Antibody design against a Metabacillus indicus nucleotidyltransferase domain

The target was a polymerase beta nucleotidyltransferase domain-containing protein from Metabacillus indicus, and the site was a mostly helical patch of hydrophobic and charged residues. The binder was an antibody Fv. All structures and outcomes here are a model's predictions, plausible but never checked by experiment.

Target sequence: MVEHFWITCLQKEIKKNNKLLFLIENEQMRIFLFGSAKNNKSPNDLDLLLTYNNEVISLEEISKIKKELKTYFYSLDLGITIDLLFLSYIEERQISFVRKECALKIY

Starting design: VH: EVQLVESGGGLVQPGGSLRLSCVASGFTSSDNVDNWVRQAPGKGLEWLSYIASLSGVTYYADSVKGRFTISRDNAKNSMYLQMNSLRAEDTAVYYCVRNMILEKGYDPIFALDSWGQGTLVTVSS VL: DIVMTQSPLSLPVTPGEPASISCRSSQSLLYNGKNYLDWYLQKPGQSPQLLIYLASNRASGVPDRFSGSGSGTDFTLKISRVEAEDVGVYYCMQYADDYTFGQGTRLEIK

Folding the sequences together gives this model.
Amino acid sequence: MVEHFWITCLQKEIKKNNKLLFLIENEQMRIFLFGSAKNNKSPNDLDLLLTYNNEVISLEEISKIKKELKTYFYSLDLGITIDLLFLSYIEERQISFVRKECALKIY
Amino acid sequence: EVQLVESGGGLVQPGGSLRLSCVASGFTSSDNVDNWVRQAPGKGLEWLSYIASLSGVTYYADSVKGRFTISRDNAKNSMYLQMNSLRAEDTAVYYCVRNMILEKGYDPIFALDSWGQGTLVTVSS
Amino acid sequence: DIVMTQSPLSLPVTPGEPASISCRSSQSLLYNGKNYLDWYLQKPGQSPQLLIYLASNRASGVPDRFSGSGSGTDFTLKISRVEAEDVGVYYCMQYADDYTFGQGTRLEIK
């Protein structure tokens, strides 16, 4: 399943992050894959969307999570760039980003 | 409550440029989505663009894509519409509109409830 | 792209009589149990104001003579007894996919 390789890899790496997994399991965060990688076996980039509850997770916390994830994915040296986009639930619903980008929920 | 005030409208020649501003006062939210909507004289409403305040994500109607650019300065609680390559059919009153959040959480509910007074743009030789 | 079609486009009404405005979308506006359809009134010389959200909920301060109904692709705004202050142009707007307004219905007292 070559086209599912990156999804499985990302899910595995996300499961290693206890804080992130806790937020996902408590419905305070969701993670999606969008852009060309969801349809392409050999993408140049992986575009990840993380949606979150801004009533629970502060902007300072989001900034910290973004920095930690960028550093972590870079350290893995996967041979692909991982781009992160963060949208609050309120933002995402108002602009319908998941639907418009046909984003694939991976968590 | 929020108050929205547009400015920057005026008379411009075809092919020209204008920059509209929208300043919000009163209630401030970090996750606002703000819109530009226009109304040509004697015509209906046309949505043009929105911008998400936190992420900076933007979307445009096909009628203005490539010619108009929406932007936001969160420190000034201000939104802008840079209009280039203006045409006669861009003549309209331009409204800034902020979404009102009615319910928060996992599946938020919102409406386009906060409208400015509008600013007139006339594109004419 | 979702096309919104209103009827009638012009609606002369005698004060005290009911009025009904139809709005039809080219695609279903029902998503996750909600109909993403709002109604607006633009009174003469004013900015649009929200009347009804999610097809049937009255916005704050809107008199109970206004009601919205419908689901999927067919929606109706009703005014049980038209008053002089109700004059203006009524718009439906879908927001299931970006934002699209209907053409407007001009309500006038005859």

Binder residues are labelled heavy or light and numbered sequentially along each chain, without an antibody numbering scheme. All other residues are the target's. At the start, the heavy chain covered the stretch from Tyr89 to Phe97, while the light chain reached Arg93, Arg99 and Lys100. Each trial was compared with the baseline, the best design up to that point.

Trial 1 put tyrosine in place of heavy Val33, valine in place of heavy Tyr106 and tryptophan in place of light Asp98. Heavy Val33 had rested on Gln94 and Ile95, heavy Tyr106 on Tyr89, and light Asp98 had formed a salt bridge with Lys100. Against the target, these edits made for a worse predicted binder. The variant could not be placed reliably. Crowding or the loss of a charge pair may have contributed, but no edit could be singled out.

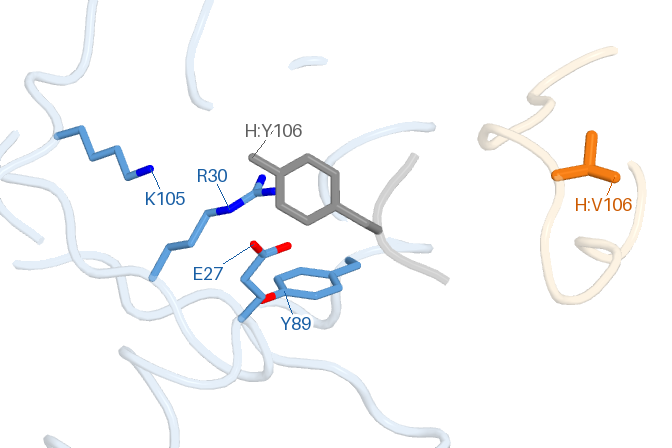
Valine in place of heavy Tyr106, overlaid on the baseline pose near Glu27, Arg30, Tyr89 and Lys105, with the old side chain gray, the new one orange and the target blue. Dashes in these pictures mark polar contacts in a single prediction; the discussion ignores those that don't recur across predictions.

Trial 2 put glycine in place of both heavy Leu54 and heavy Tyr106, and arginine in place of heavy Tyr59. These had touched Leu59 and Glu91, Tyr89, and Lys100, respectively. When it came to this combination, predicted binding got worse. Its position on the target was uncertain. Glycine offers no side chain to bury, and arginine might have repelled Lys100.

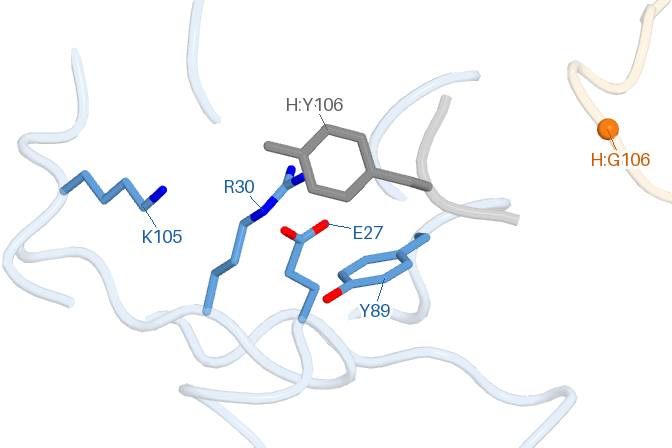
Glycine in place of heavy Tyr106, overlaid on the baseline pose near Glu27, Arg30, Tyr89 and Lys105.

Trial 3 put threonine in place of heavy Val33, leucine in place of heavy Pro108 and isoleucine in place of heavy Phe110. Together the old residues had covered Tyr89, Ile90, Arg93, Gln94 and Ile95. Predicted binding after these edits was greatly reduced. No dependable arrangement emerged. Losing a rigid proline and an aromatic ring together may have reshaped the third heavy loop.

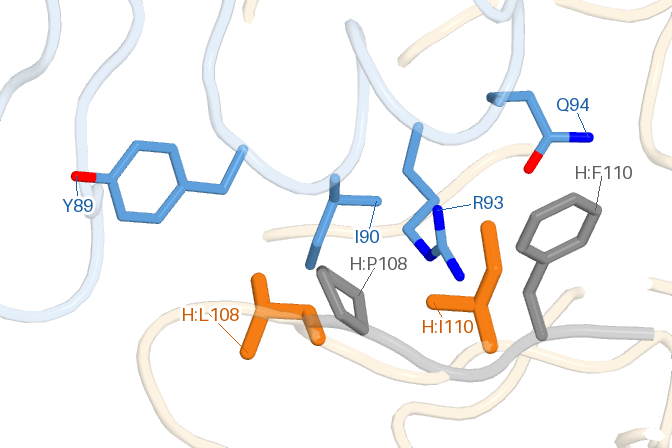
Leucine in place of heavy Pro108 and isoleucine in place of heavy Phe110, with Tyr89, Ile90, Arg93 and Gln94.

Trial 4 put leucine in place of heavy Ala52, which had lain against Glu91. The edit made for a better predicted binder and entered the baseline. The leucine kept Glu91 and also reached Ile95, probably filling hydrophobic space that alanine had left open. The gain came even though heavy Tyr50 lost its hydrogen bonds to Lys100 and the Ile95 backbone, and heavy Val57 eased away from Leu85.

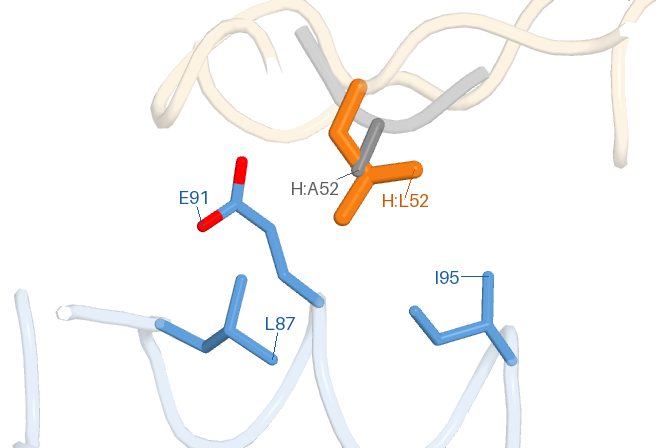
Leucine in place of heavy Ala52, with Leu87, Glu91 and Ile95.

Trial 5 put serine in place of both heavy Leu54 and light Ala96, and aspartate in place of light Asn32. Heavy Leu54 had touched Asn54, Leu59 and Glu91, light Ala96 had hydrogen-bonded to Arg99 through its backbone, and light Asn32 had no stable contact. With these edits, modelled binding got much worse. The model found no convincing placement. Shrinking heavy Leu54 may again have sacrificed hydrophobic contact, although that edit was not isolated.

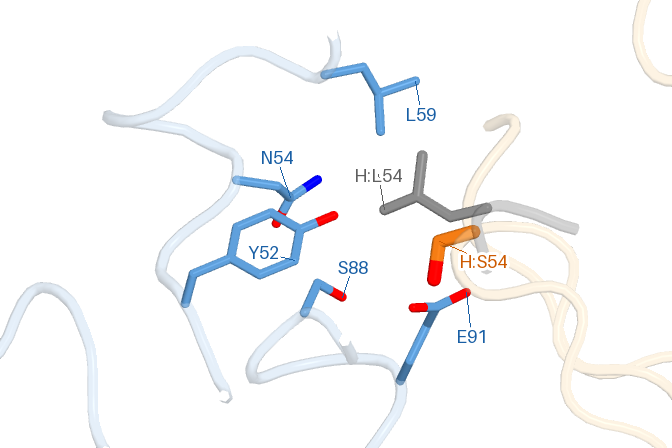
Serine in place of heavy Leu54, overlaid on the baseline pose near Tyr52, Asn54, Leu59, Ser88 and Glu91.

Trial 6 put aspartate in place of light Asn32 alone, a position without lasting target contact. Predicted binding after this edit improved, and it was carried forward. The aspartate also stayed clear of the target, but light Tyr99 gained a hydrogen bond to Lys100 while heavy Phe110 drew back from Gln94. Added negative charge may have suited Arg99 and Lys100 from a distance. The result also pointed to the serines as the likelier trouble in trial 5.

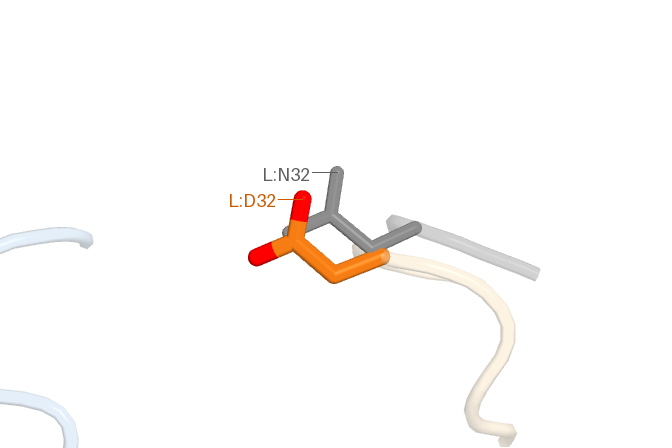
Aspartate in place of light Asn32, with no target residue near enough to show.

Trial 7 put serine in place of light Asp98, which by then only grazed Lys100. This made for a worse predicted binder. The serine made no regular contact, and although heavy Phe110 returned to Gln94, light Tyr99 lost its bond to Lys100. The aspartate, also removed in trial 1, may have helped hold that lysine near the loop.

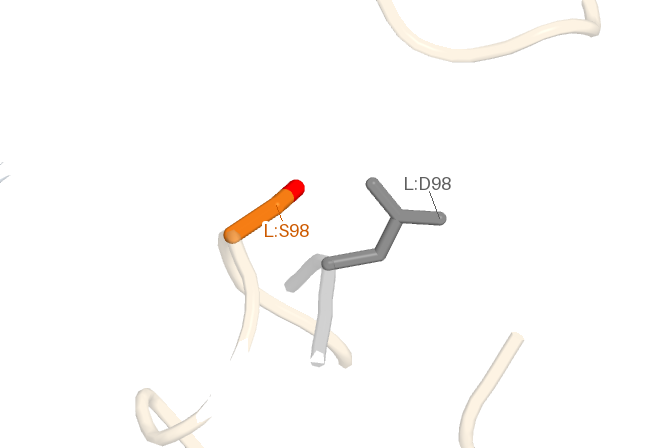
Serine in place of light Asp98, with the old binder overlaid on the new pose and no target residue in range.

Trial 8 put glutamine in place of heavy Met100, which brushed Gln94. Here, predicted binding stayed about where it was, and the methionine remained. The glutamine did not engage the target, and there had probably been little contact to lose.

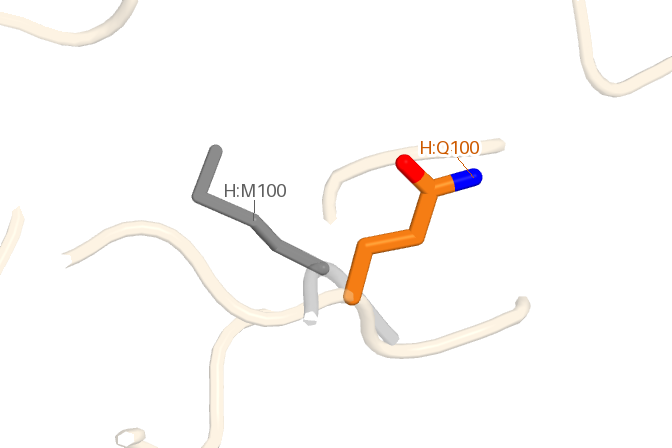
Glutamine in place of heavy Met100, with no target residue close enough to draw.

Trial 9 put leucine in place of heavy Val57, glutamate in place of heavy Ile101 and glycine in place of light Asp97. The valine had only skimmed Leu85 and Leu87, and the others had no persistent contact. Computed binding after these edits improved, and all three joined the baseline. Heavy Leu57 settled against Leu85 and Phe97, light Gly97 formed a backbone hydrogen bond to Lys100, and heavy Leu102 met Gln94. Heavy Glu101 stayed off the target. Longer hydrophobic reach and a more flexible light loop were both plausible reasons, but the credit could not be divided.

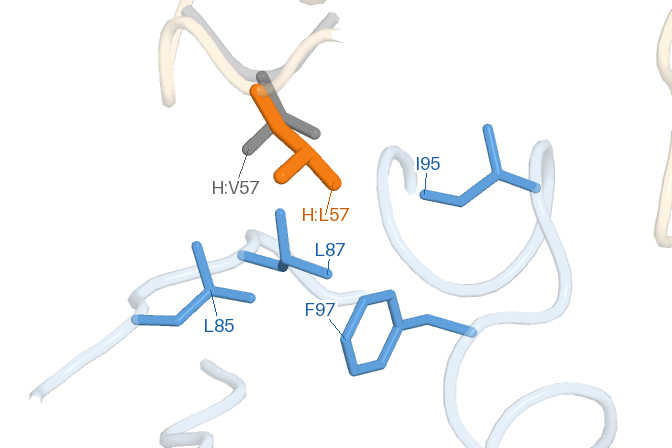
Leucine in place of heavy Val57, with Leu85, Leu87, Ile95 and Phe97.

Trial 10 put glycine in place of heavy Asp31, which had leaned on Ile90. This made for an essentially unchanged binder in the model and was not kept. The Ile90 contact disappeared, as did the packing of heavy Tyr106 against Arg93, suggesting that neither contributed much.

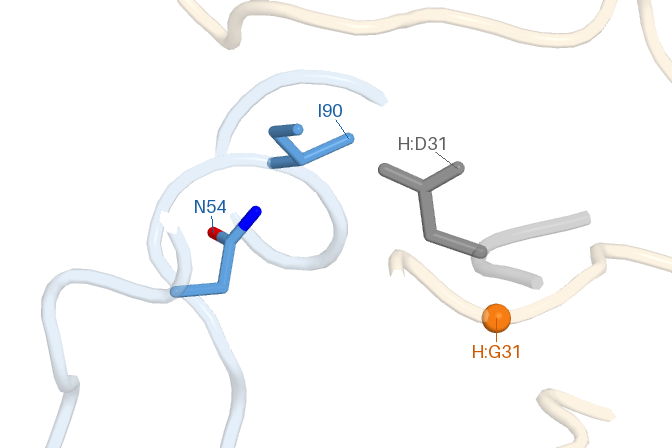
Glycine in place of heavy Asp31, with Asn54 and Ile90.

Trial 11 put alanine in place of heavy Tyr106, which now lay against Arg93 and hydrogen-bonded to it through the backbone. Predicted binding stayed roughly where it was, and the tyrosine was retained. Alanine preserved the backbone bond, and heavy Lys104 picked up Glu55. The ring thus seemed dispensable on this baseline, a caution against blaming its removal for trials 1 and 2.

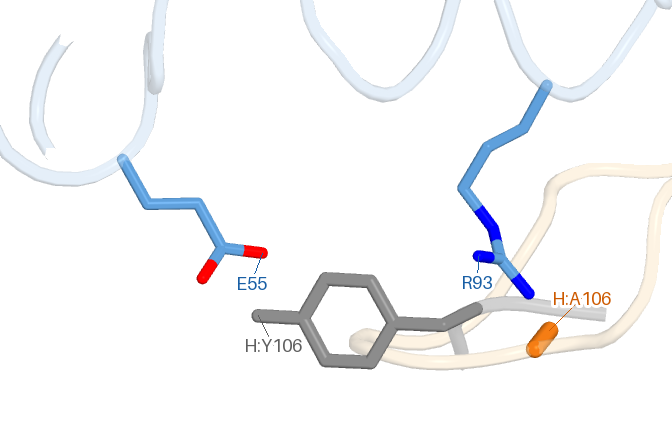
Alanine in place of heavy Tyr106, with Glu55 and Arg93.

Trial 12 put leucine in place of heavy Ser29, which had no steady contact with the target. Predicted binding after this edit was sharply reduced. The leucine made no contact either, yet the binder shifted. Heavy Leu57 left Phe97, heavy Leu102 left Gln94 and heavy Tyr106 stopped packing against Arg93, while heavy Tyr59 gained Ile95 and heavy Phe110 gained Gln94. The extra bulk may have distorted the first heavy loop.

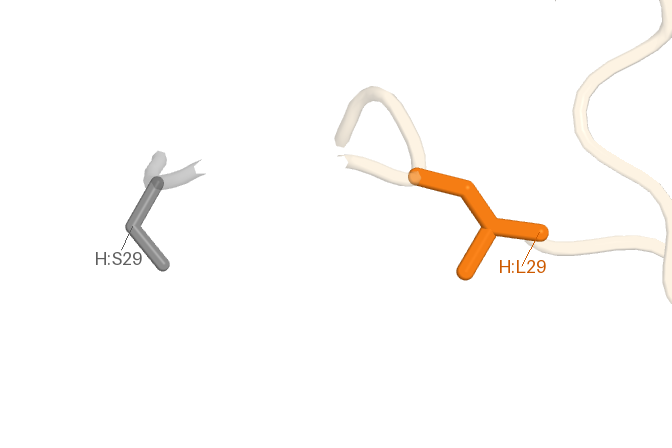
Leucine in place of heavy Ser29, with the old binder overlaid on the new pose and no target residue in range.

Trial 13 again put glutamine in place of heavy Met100, still only brushing Gln94 on the newer baseline. It made for a much unchanged predicted binder and was not adopted. The glutamine stayed away from the target while other contacts traded places. Heavy Asp107 gained a salt bridge with Arg93, for example, and heavy Ser55 lost a hydrogen bond to Glu91. Such exchanges may have balanced out.

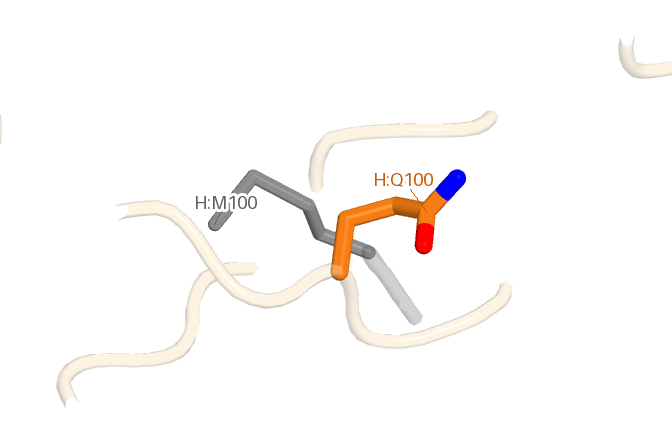
Glutamine in place of heavy Met100 on the newer baseline, with no target residue near enough to show.

Trial 14 put arginine in place of heavy Tyr50, which had sat against Ile95. When it came to this edit, predicted binding got far worse. The variant had no reliable placement. A flexible, charged side chain was probably a poor substitute for an aromatic ring beside Ile95, and Lys100 may have repelled it.

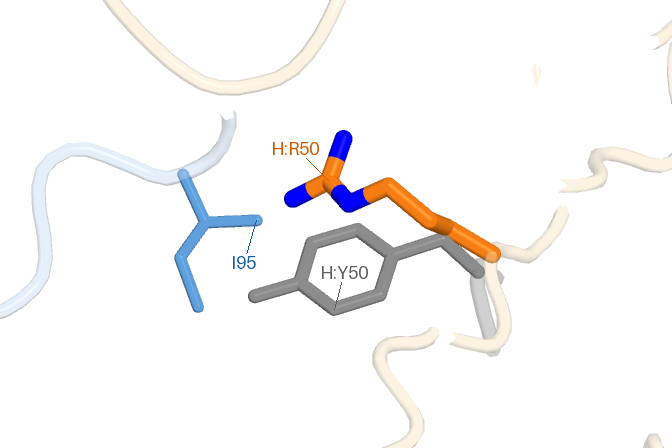
Arginine in place of heavy Tyr50, with Ile95.

Trial 15 put valine in place of heavy Ile109, methionine in place of heavy Phe110 and asparagine in place of light Gly97. Both heavy residues had grazed Gln94, the phenylalanine also Ile95, and the glycine backbone had bonded to Lys100. Modelled binding after these edits was reduced, so none was kept. The new heavy residues still grazed Gln94, and heavy Pro108 took over packing against Arg93 from heavy Tyr106. Light Asn97, like the original aspartate, lacked the Lys100 bond. That loss was a plausible cause, though it was not isolated.

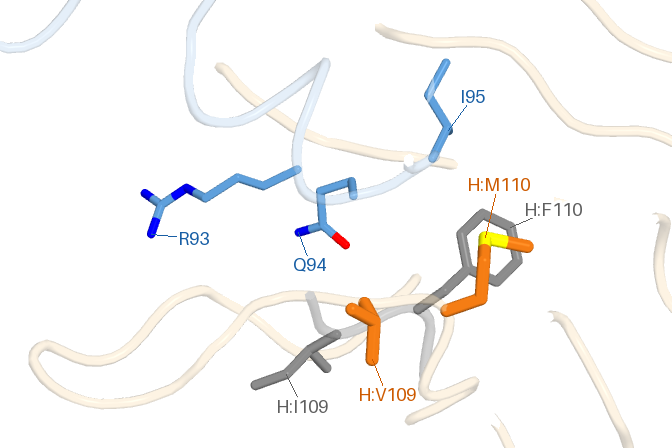
Valine in place of heavy Ile109 and methionine in place of heavy Phe110, with Arg93, Gln94 and Ile95.

The best design came from trial 9. It carried heavy Leu52, Leu57 and Glu101 with light Asp32 and Gly97, and was predicted to bind far better than the start, with a confidently modelled interface.

Final design: VH: EVQLVESGGGLVQPGGSLRLSCVASGFTSSDNVDNWVRQAPGKGLEWLSYILSLSGLTYYADSVKGRFTISRDNAKNSMYLQMNSLRAEDTAVYYCVRNMELEKGYDPIFALDSWGQGTLVTVSS VL: DIVMTQSPLSLPVTPGEPASISCRSSQSLLYDGKNYLDWYLQKPGQSPQLLIYLASNRASGVPDRFSGSGSGTDFTLKISRVEAEDVGVYYCMQYAGDYTFGQGTRLEIK

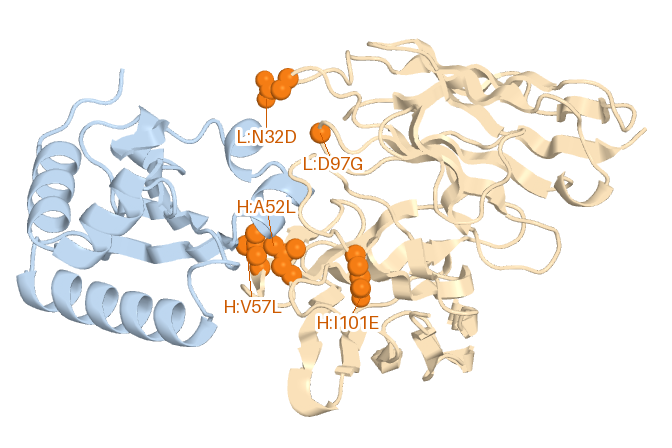
The final complex, with the target pale blue, the binder pale orange and the side chains that differ from the start as orange spheres.

Overall, the predictions favored hydrophobic coverage from the second heavy loop: tyrosine at heavy 50 against Ile95, and leucines at heavy 52 against Glu91 and Ile95, heavy 54 against Leu59, and heavy 57 against Leu85 and Phe97. Heavy Leu54 and Ser55 also hydrogen-bonded to Glu91. The evidence was firmest at heavy 50 and 52, which were edited alone.

Around Arg99 and Lys100, the predictions favored hydrogen bonds from the backbone at light 95 to 97 and from light Tyr99, with aspartates at light 32 and 98 and, more tentatively, glycine at light 97. Heavy 31, 100 and 106 tolerated the single edits tried. The predictions argued against arginine at heavy 50, bulk at heavy 29 and removing the charge at light 98 and, less certainly, against shrinking heavy Leu54 or replacing heavy Phe110.